Engineer: The surface our nanobody covers is a mostly helical, largely hydrophobic patch on the glutaredoxin-like protein NrdH.

The target is MLTVYSKPNCIQCEMTKMWLNRNKIKYETVDVSEHPEKLEEIKLNGFQQLPVVALDDHFENAWSGFNLDRLEEFKESR

The starting binder is QVQLQESGGGLVQPGGSLRLSCTASESLSNYYSIGWYRQISGKERELVARIFILIDITDYSDSVKGRFTITRDNTKNTVYLQMNSLKRGDTAVYYCNAIRKLPGPPENIWGQGTQVTVSS

Predicted starting complex, target first:
């Protein structure tokens, strides 16, 4: 299950969610403006921008920002 | 410096059609999104239609779905808004909007606006 860590007014977050929706890929969202513990976790894992996209709450293969290559790679590996 | 050049507005009868054009100063691939907002007199700007360039997804407000179509021509750095079945409630100033990719925060760019008036 993908988790998309996002915030309001984030164009890259919006684009990532729209791409996932069009491709009918299920995901959960976490609004880090409402979850400071999750924002801290993201920072501790070395991410400096949103969105952060993680599989099964594992950050080892996560990415940040809008990243079409990683999104396409995930779609193909399904 | 003109970053977005709009054209195509005017006066039209209800049920009529208009096509708006917005030409960007850069390749369309340099933008996250480009499209139109409108401002009905006495109201805030509202989304009409936009294209998310990198993912080629279009986003329409509910009030224009099925009547308006946004398209692009990458060779001319231009997006078009085809407005069909126009209603008096579509009367507004239409603004081209683009969100430009930058290494830092994205730049939000607005055109000068073009009047569309639907009246008999």
């Amino acid at each position: 299950m993908l988790t998309v860590y996002s915030k309001p007014n984030c164009i890259q977050c919006e684009m990532t969610k729209m791409w996932l929706n069009r491709n009918k890929i299920k995901y959960e969202t976490v609004d880090v403006s409402e979850h400071p513990e999750k924002l801290e976790e993201i920072k501790l894992n070395g991410f400096q921008q949103l969105p952060v996209v993680a599989l099964d709450d594992h950050f080892e293969n996560a990415w940040s920002g809008f990243n079409l290559d990683r999104l396409e790679e995930f779609k193909e590996s399904r | 410096q003109v970053q977005l050049q709009e054209s195509g507005g005017g006066l039209v009868q209800p049920g009529g059609s208009l096509r708006l054009s917005c030409t960007a100063s850069e390749s369309l691939s340099n933008y996250y999104s480009i499209g139109w907002y409108r401002q009905i007199s006495g109201k805030e700007r509202e989304l009409v239609a936009r294209i998310f360039i990198l993912i080629d997804i279009t986003d329409y407000s509910d009030s224009v779905k099925g009547r308006f179509t946004i398209t692009r021509d990458n060779t001319k750095n231009t997006v078009y808004l085809q407005m069909n079945s126009l209603k008096r409630g579509d009367t507004a100033v239409y603004y081209c909007n683009a969100i430009r990719k930058l290494p830092g925060p994205p730049e939000n760019i607005w055109g000068q606006g073009t009047q569309v008036t639907v009246s008999s």

Numbering runs sequentially along each chain, without an antibody scheme. What meets what?

Analyst: The target's helices present I11, Q12, E14, M15, M18, W19 and R22, and a loop adds F66. The binder meets them with Y32 from CDR1, I99 from CDR3, and R50, F52, L54, I55, I57 and D59 from CDR2. All structures and outcomes here are model predictions, untested by experiment.

Engineer: Each step swaps binder residues in the incumbent, the best design so far. What does I99V do?

Analyst: It is predicted to be harmless, with no gain. Valine is one carbon smaller but still rests against the target's I11. The starting design remains the incumbent.

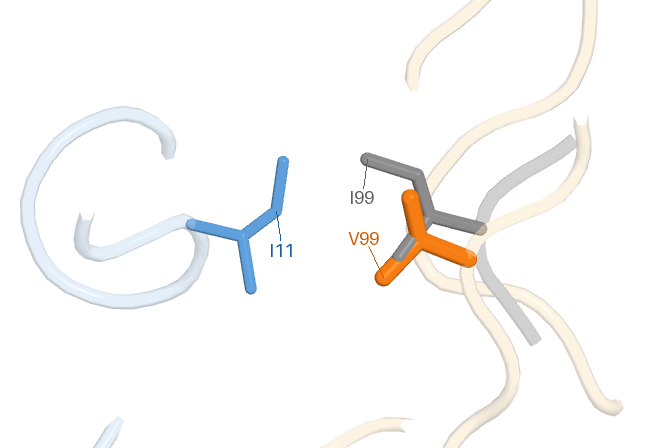
I99V beside target I11, with the old side chain gray, the new one orange and target residues blue. Throughout, dashed lines are the polar contacts of just the one model drawn; only those that persist from model to model count as bonds in the text.

Engineer: What about I55F/I99V?

Analyst: Predicted affinity holds level, so neither is kept. I55 lies against the target's M15, W19 and F66, with a backbone hydrogen bond to R22. The larger phenylalanine extends that packing to M18 and R22, but the hydrogen bond goes, as does binder D59's contact with M18. Gains and losses may cancel.

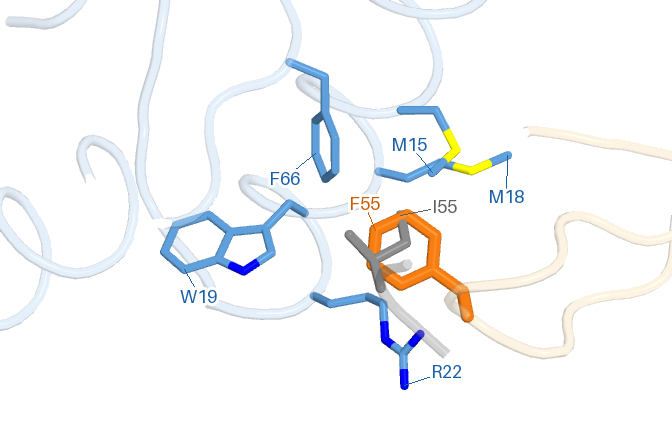
I55F with target M15, M18, W19, R22 and F66.

Engineer: And I55F/P106L?

Analyst: Predicted affinity decreases, and the incumbent stays. P106, in CDR3, only grazes the target's I11 beforehand, and the variant has no reliable placement. Losing proline's rigidity might unsettle the loop, but neither swap is isolated.

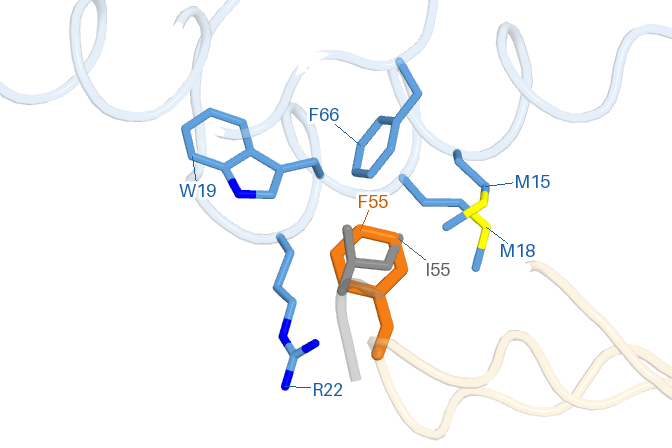
I55F among target M15, M18, W19, R22 and F66.

Engineer: How does I55D/I57Q fare?

Analyst: Predicted affinity falls sharply, with no trustworthy pose. I55 covers a greasy patch, and I57 lies against the target's M18 and R22. Polar replacements probably cost too much to bury there, even with the positive R22 nearby.

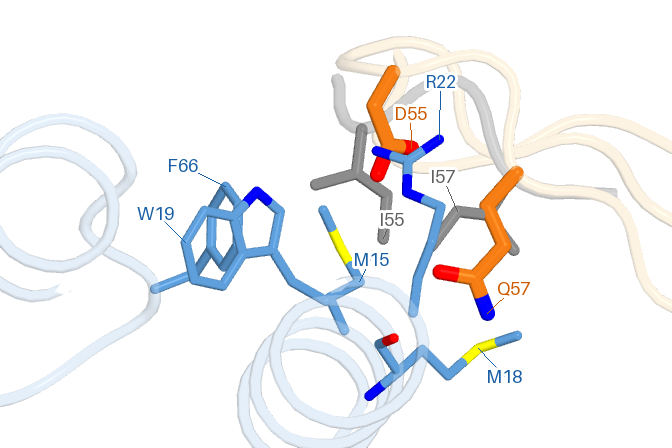
I55D/I57Q laid onto the earlier design's pose, with target M15, M18, W19, R22 and F66.

Engineer: What happens with L54P?

Analyst: The swap is predicted to be harmless, though it isn't adopted. Proline keeps leucine's nonpolar contacts with the target's M15 and F66. Neighbouring I55 loses its backbone hydrogen bond to R22, apparently at little net cost.

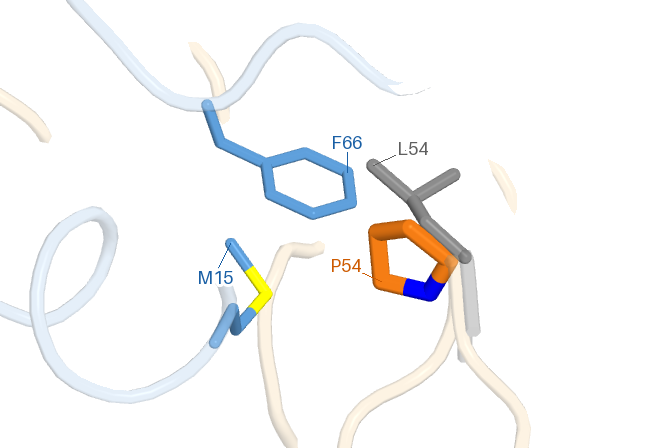
L54P beside target M15 and F66.

Engineer: And Y32A?

Analyst: It is predicted to be very harmful. The tyrosine spreads across the target's I11, Q12 and M15, which alanine's methyl group could hardly cover. The complex becomes uncertain, suggesting that the ring is an anchor.

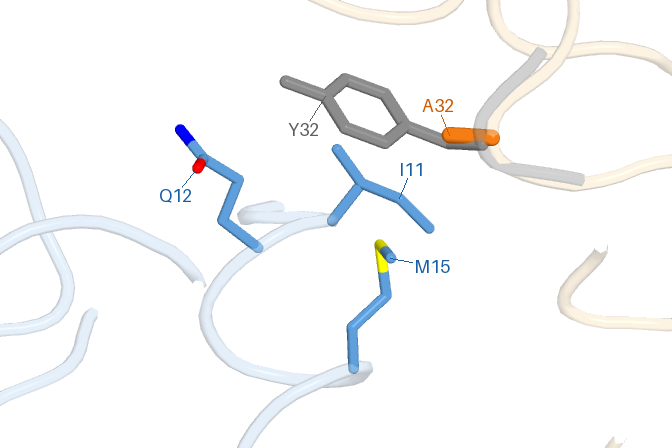
Y32A with target I11, Q12 and M15.

Engineer: What does R50K/I57L give?

Analyst: A decrease in predicted affinity, without a dependable pose. R50 forms a salt bridge with the target's E14, and I57 meets M18 and R22. The swaps preserve charge and hydrophobicity, so reach or shape may matter, though either could be responsible.

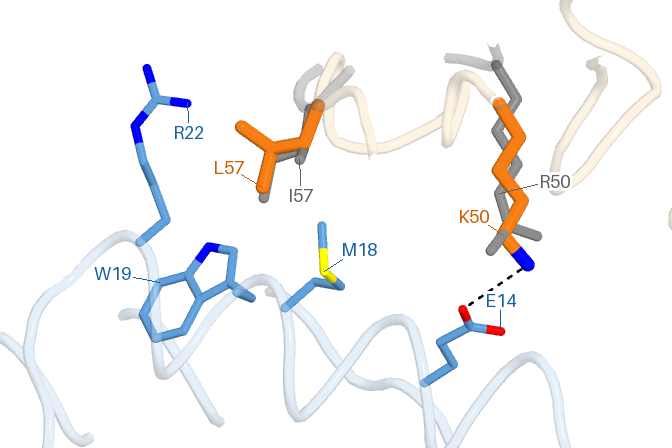
R50K/I57L with target E14, M18, W19 and R22.

Engineer: How about S33T/L54E?

Analyst: Predicted affinity falls. In CDR1, threonine only brushes the target's I11, as serine does. E54 keeps F66 but loses M15, and the binder's I99 leaves I11. A carboxylate on a hydrophobic patch is a plausible cause, unproven in a paired swap.

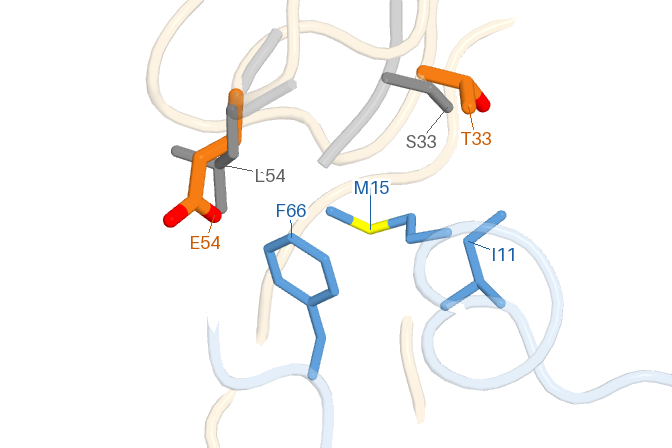
S33T/L54E with target I11, M15 and F66.

Engineer: What about Y32H?

Analyst: Predicted affinity decreases steeply, and the starting design stays. Histidine is aromatic but smaller and more polar, and no convincing pose emerges. Together with alanine, this suggests the target's I11, Q12 and M15 need tyrosine's broad face.

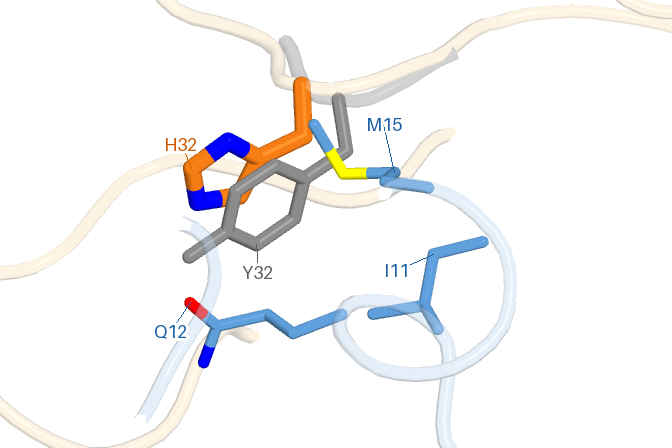
Y32H with target I11, Q12 and M15.

Engineer: And I55F/K101P?

Analyst: Predicted affinity rises, making this the incumbent. F55 adds the target's M18 to M15, W19 and F66 while keeping the backbone hydrogen bond to R22. Binder P106 gains Q12, and D59 loses M18. Position 101 makes no lasting contact as either residue, so proline may help by shaping CDR3, although the credit belongs to the pair.

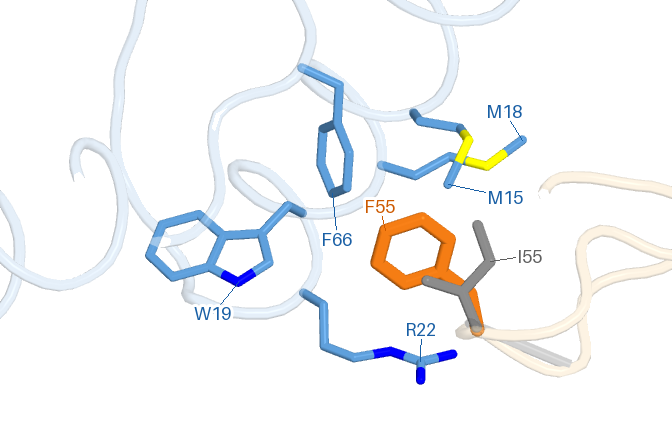
I55F with target M15, M18, W19, R22 and F66, the old binder laid onto the new pose.

Engineer: On that background, what does I99V/P103L do?

Analyst: It is predicted to be strongly harmful, leaving the placement unresolved. I99 sits against the target's I11, while P103 only skims Q49. Valine is tolerated in the starting design, so suspicion leans toward losing the CDR3 proline, but the background differs.

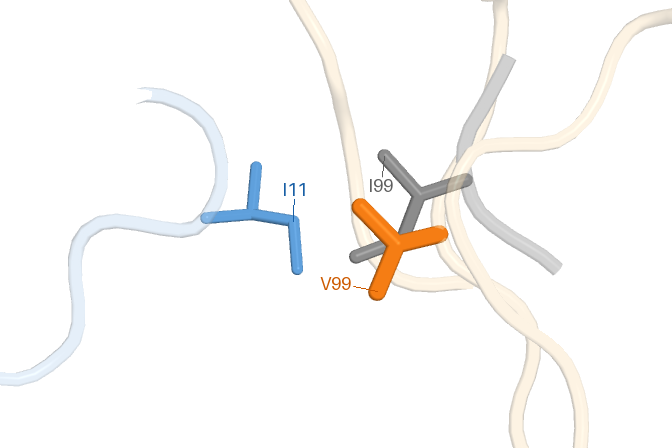
I99V beside target I11.

Engineer: And S33I/G104R?

Analyst: Predicted affinity falls a long way. S33 has only a glancing contact with the target's I11, as G104 has with Q49. Both replacements add bulk, and losing glycine restricts the backbone. Crowding or loop strain is possible, but no reliable pose distinguishes them.

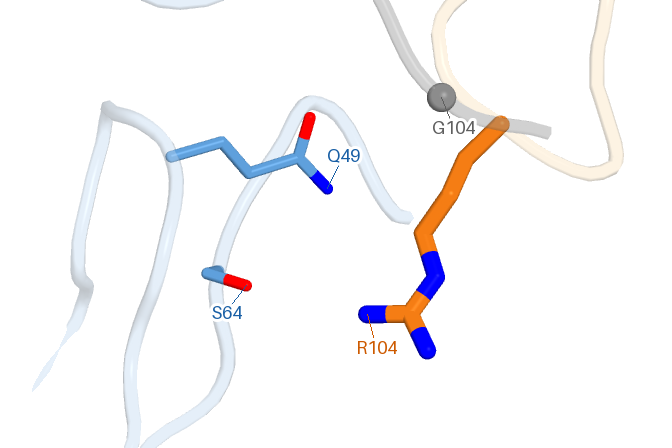
G104R with target Q49 and S64.

Engineer: What comes of F52R/F55L?

Analyst: A large decrease in predicted affinity, and an uncertain complex. F52 lies across the target's I11, E14, M15 and M18, and F55 covers the adjoining patch. Arginine could in principle pair with E14, but removing both rings probably strips too much hydrophobic packing.

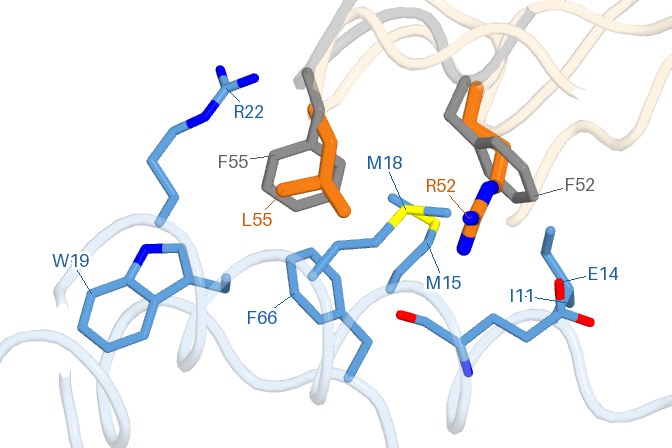
F52R/F55L laid onto the earlier design's pose, with target I11, E14, M15, M18, W19, R22 and F66.

Engineer: What about F55V alone?

Analyst: That is predicted to be very harmful, with no settled pose. Valine is hydrophobic but probably too short to span the target's M15, M18, W19 and F66. This isolates position 55: in this incumbent, greasiness alone appears insufficient.

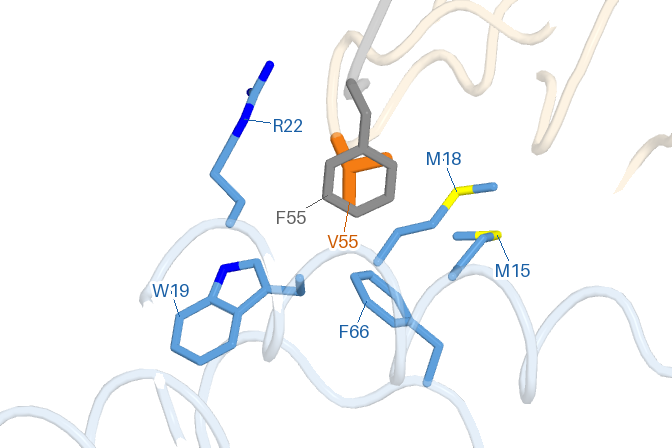
F55V with target M15, M18, W19, R22 and F66.

Engineer: And R50H/F55L?

Analyst: Predicted affinity decreases sharply, and the binder can't be placed with confidence. Histidine, shorter and mostly neutral, is unlikely to replace R50's salt bridge with the target's E14, while leucine offers less surface than F55. Their shares can't be separated.

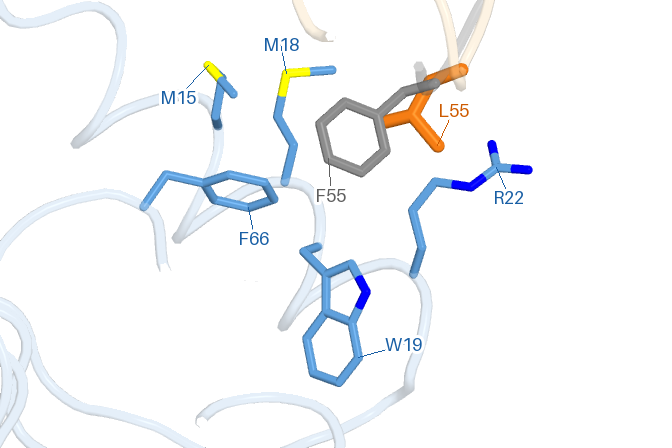
F55L with target M15, M18, W19, R22 and F66.

Engineer: How does L102R/P106L fare?

Analyst: Predicted affinity increases, and both swaps join the incumbent. Position 102 has no persistent target contact before or after. L106 keeps proline's contact with the target's Q12 but gives up I11, so the contacts don't explain the gain. P106L also appears in an earlier harmful pair, so its companions seem to matter.

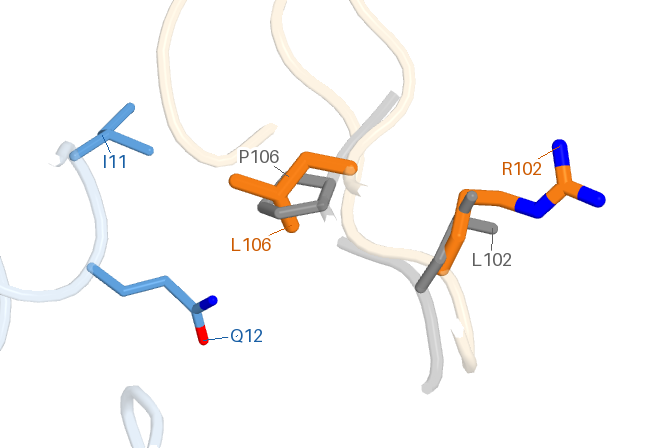
L102R/P106L with target I11 and Q12.

Engineer: What does P101Q do?

Analyst: Predicted affinity falls heavily, so proline stays. P101 has no stable contact with the target, yet with glutamine the pose becomes unreliable. That supports an indirect role, likely restraining the CDR3 backbone.

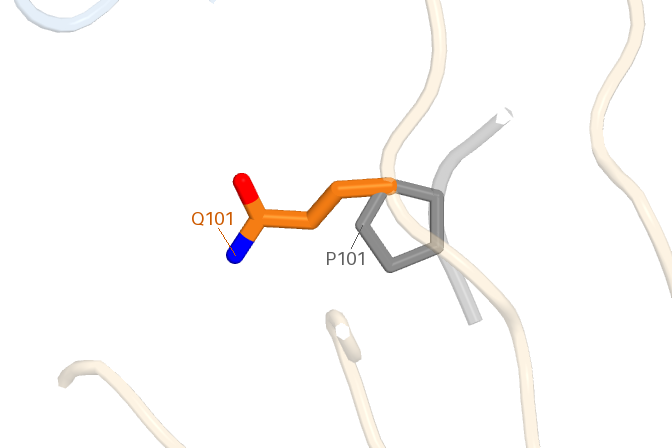
P101Q, with no target residue close enough to be drawn.

Engineer: And S33T alone?

Analyst: It is predicted to be helpful and is kept. Serine only grazes the target's I11, whereas threonine's extra methyl lets it nestle against that side chain, while binder I99 loses its contact there. Threonine makes no such gain alongside L54E in the starting design, so the fit probably depends on its surroundings.

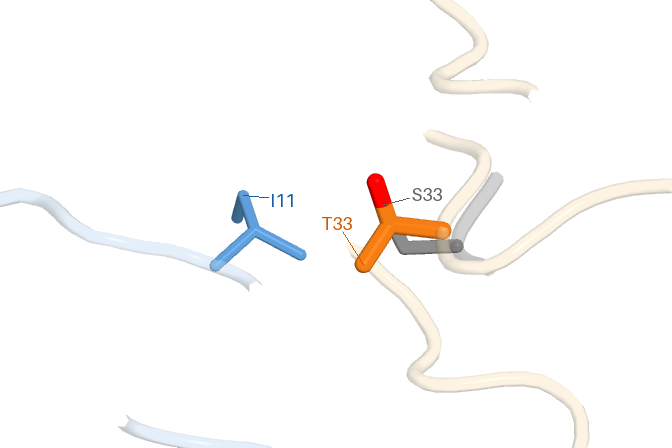
S33T beside target I11.

Engineer: Which design comes out best overall?

Analyst: The one carrying S33T/I55F/K101P/L102R/P106L. Its predicted affinity is far above the start's, and its interface is modelled with confidence.

Its sequence is QVQLQESGGGLVQPGGSLRLSCTASESLSNYYTIGWYRQISGKERELVARIFILFDITDYSDSVKGRFTITRDNTKNTVYLQMNSLKRGDTAVYYCNAIRPRPGPLENIWGQGTQVTVSS

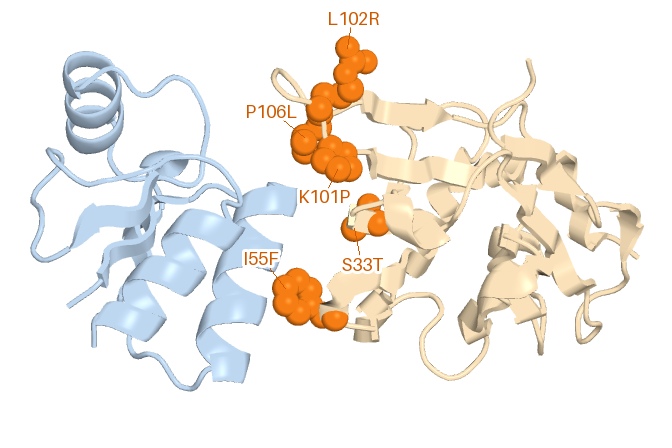
The whole final complex, target pale blue and binder pale orange, with side chains that differ from the start as orange spheres.

Engineer: So what does this target want from a binder?

Analyst: The predictions favor broad aromatic cover. The binder's Y32 spans the target's I11, Q12, M15 and F66, and F52 covers I11, E14, M15 and M18. F55 lies over M15, M18, W19, R22 and F66, with a backbone hydrogen bond to R22.

Around those rings, they favor nonpolar contacts: L54 on the target's F66, I57 on M18 and R22, L106 on Q12, and the small T33 on I11. Proline is preferred at binder position 101, probably for loop shape. Keeping R50 is prudent, though it is never swapped alone and its salt bridge with E14 is absent from the final predicted contacts.

They disfavor shrinking Y32 or F55. On the weaker evidence of paired swaps, they also argue against charged or polar residues at binder positions 52, 54, 55 and 57, and against bulky replacements at 33, 103 and 104.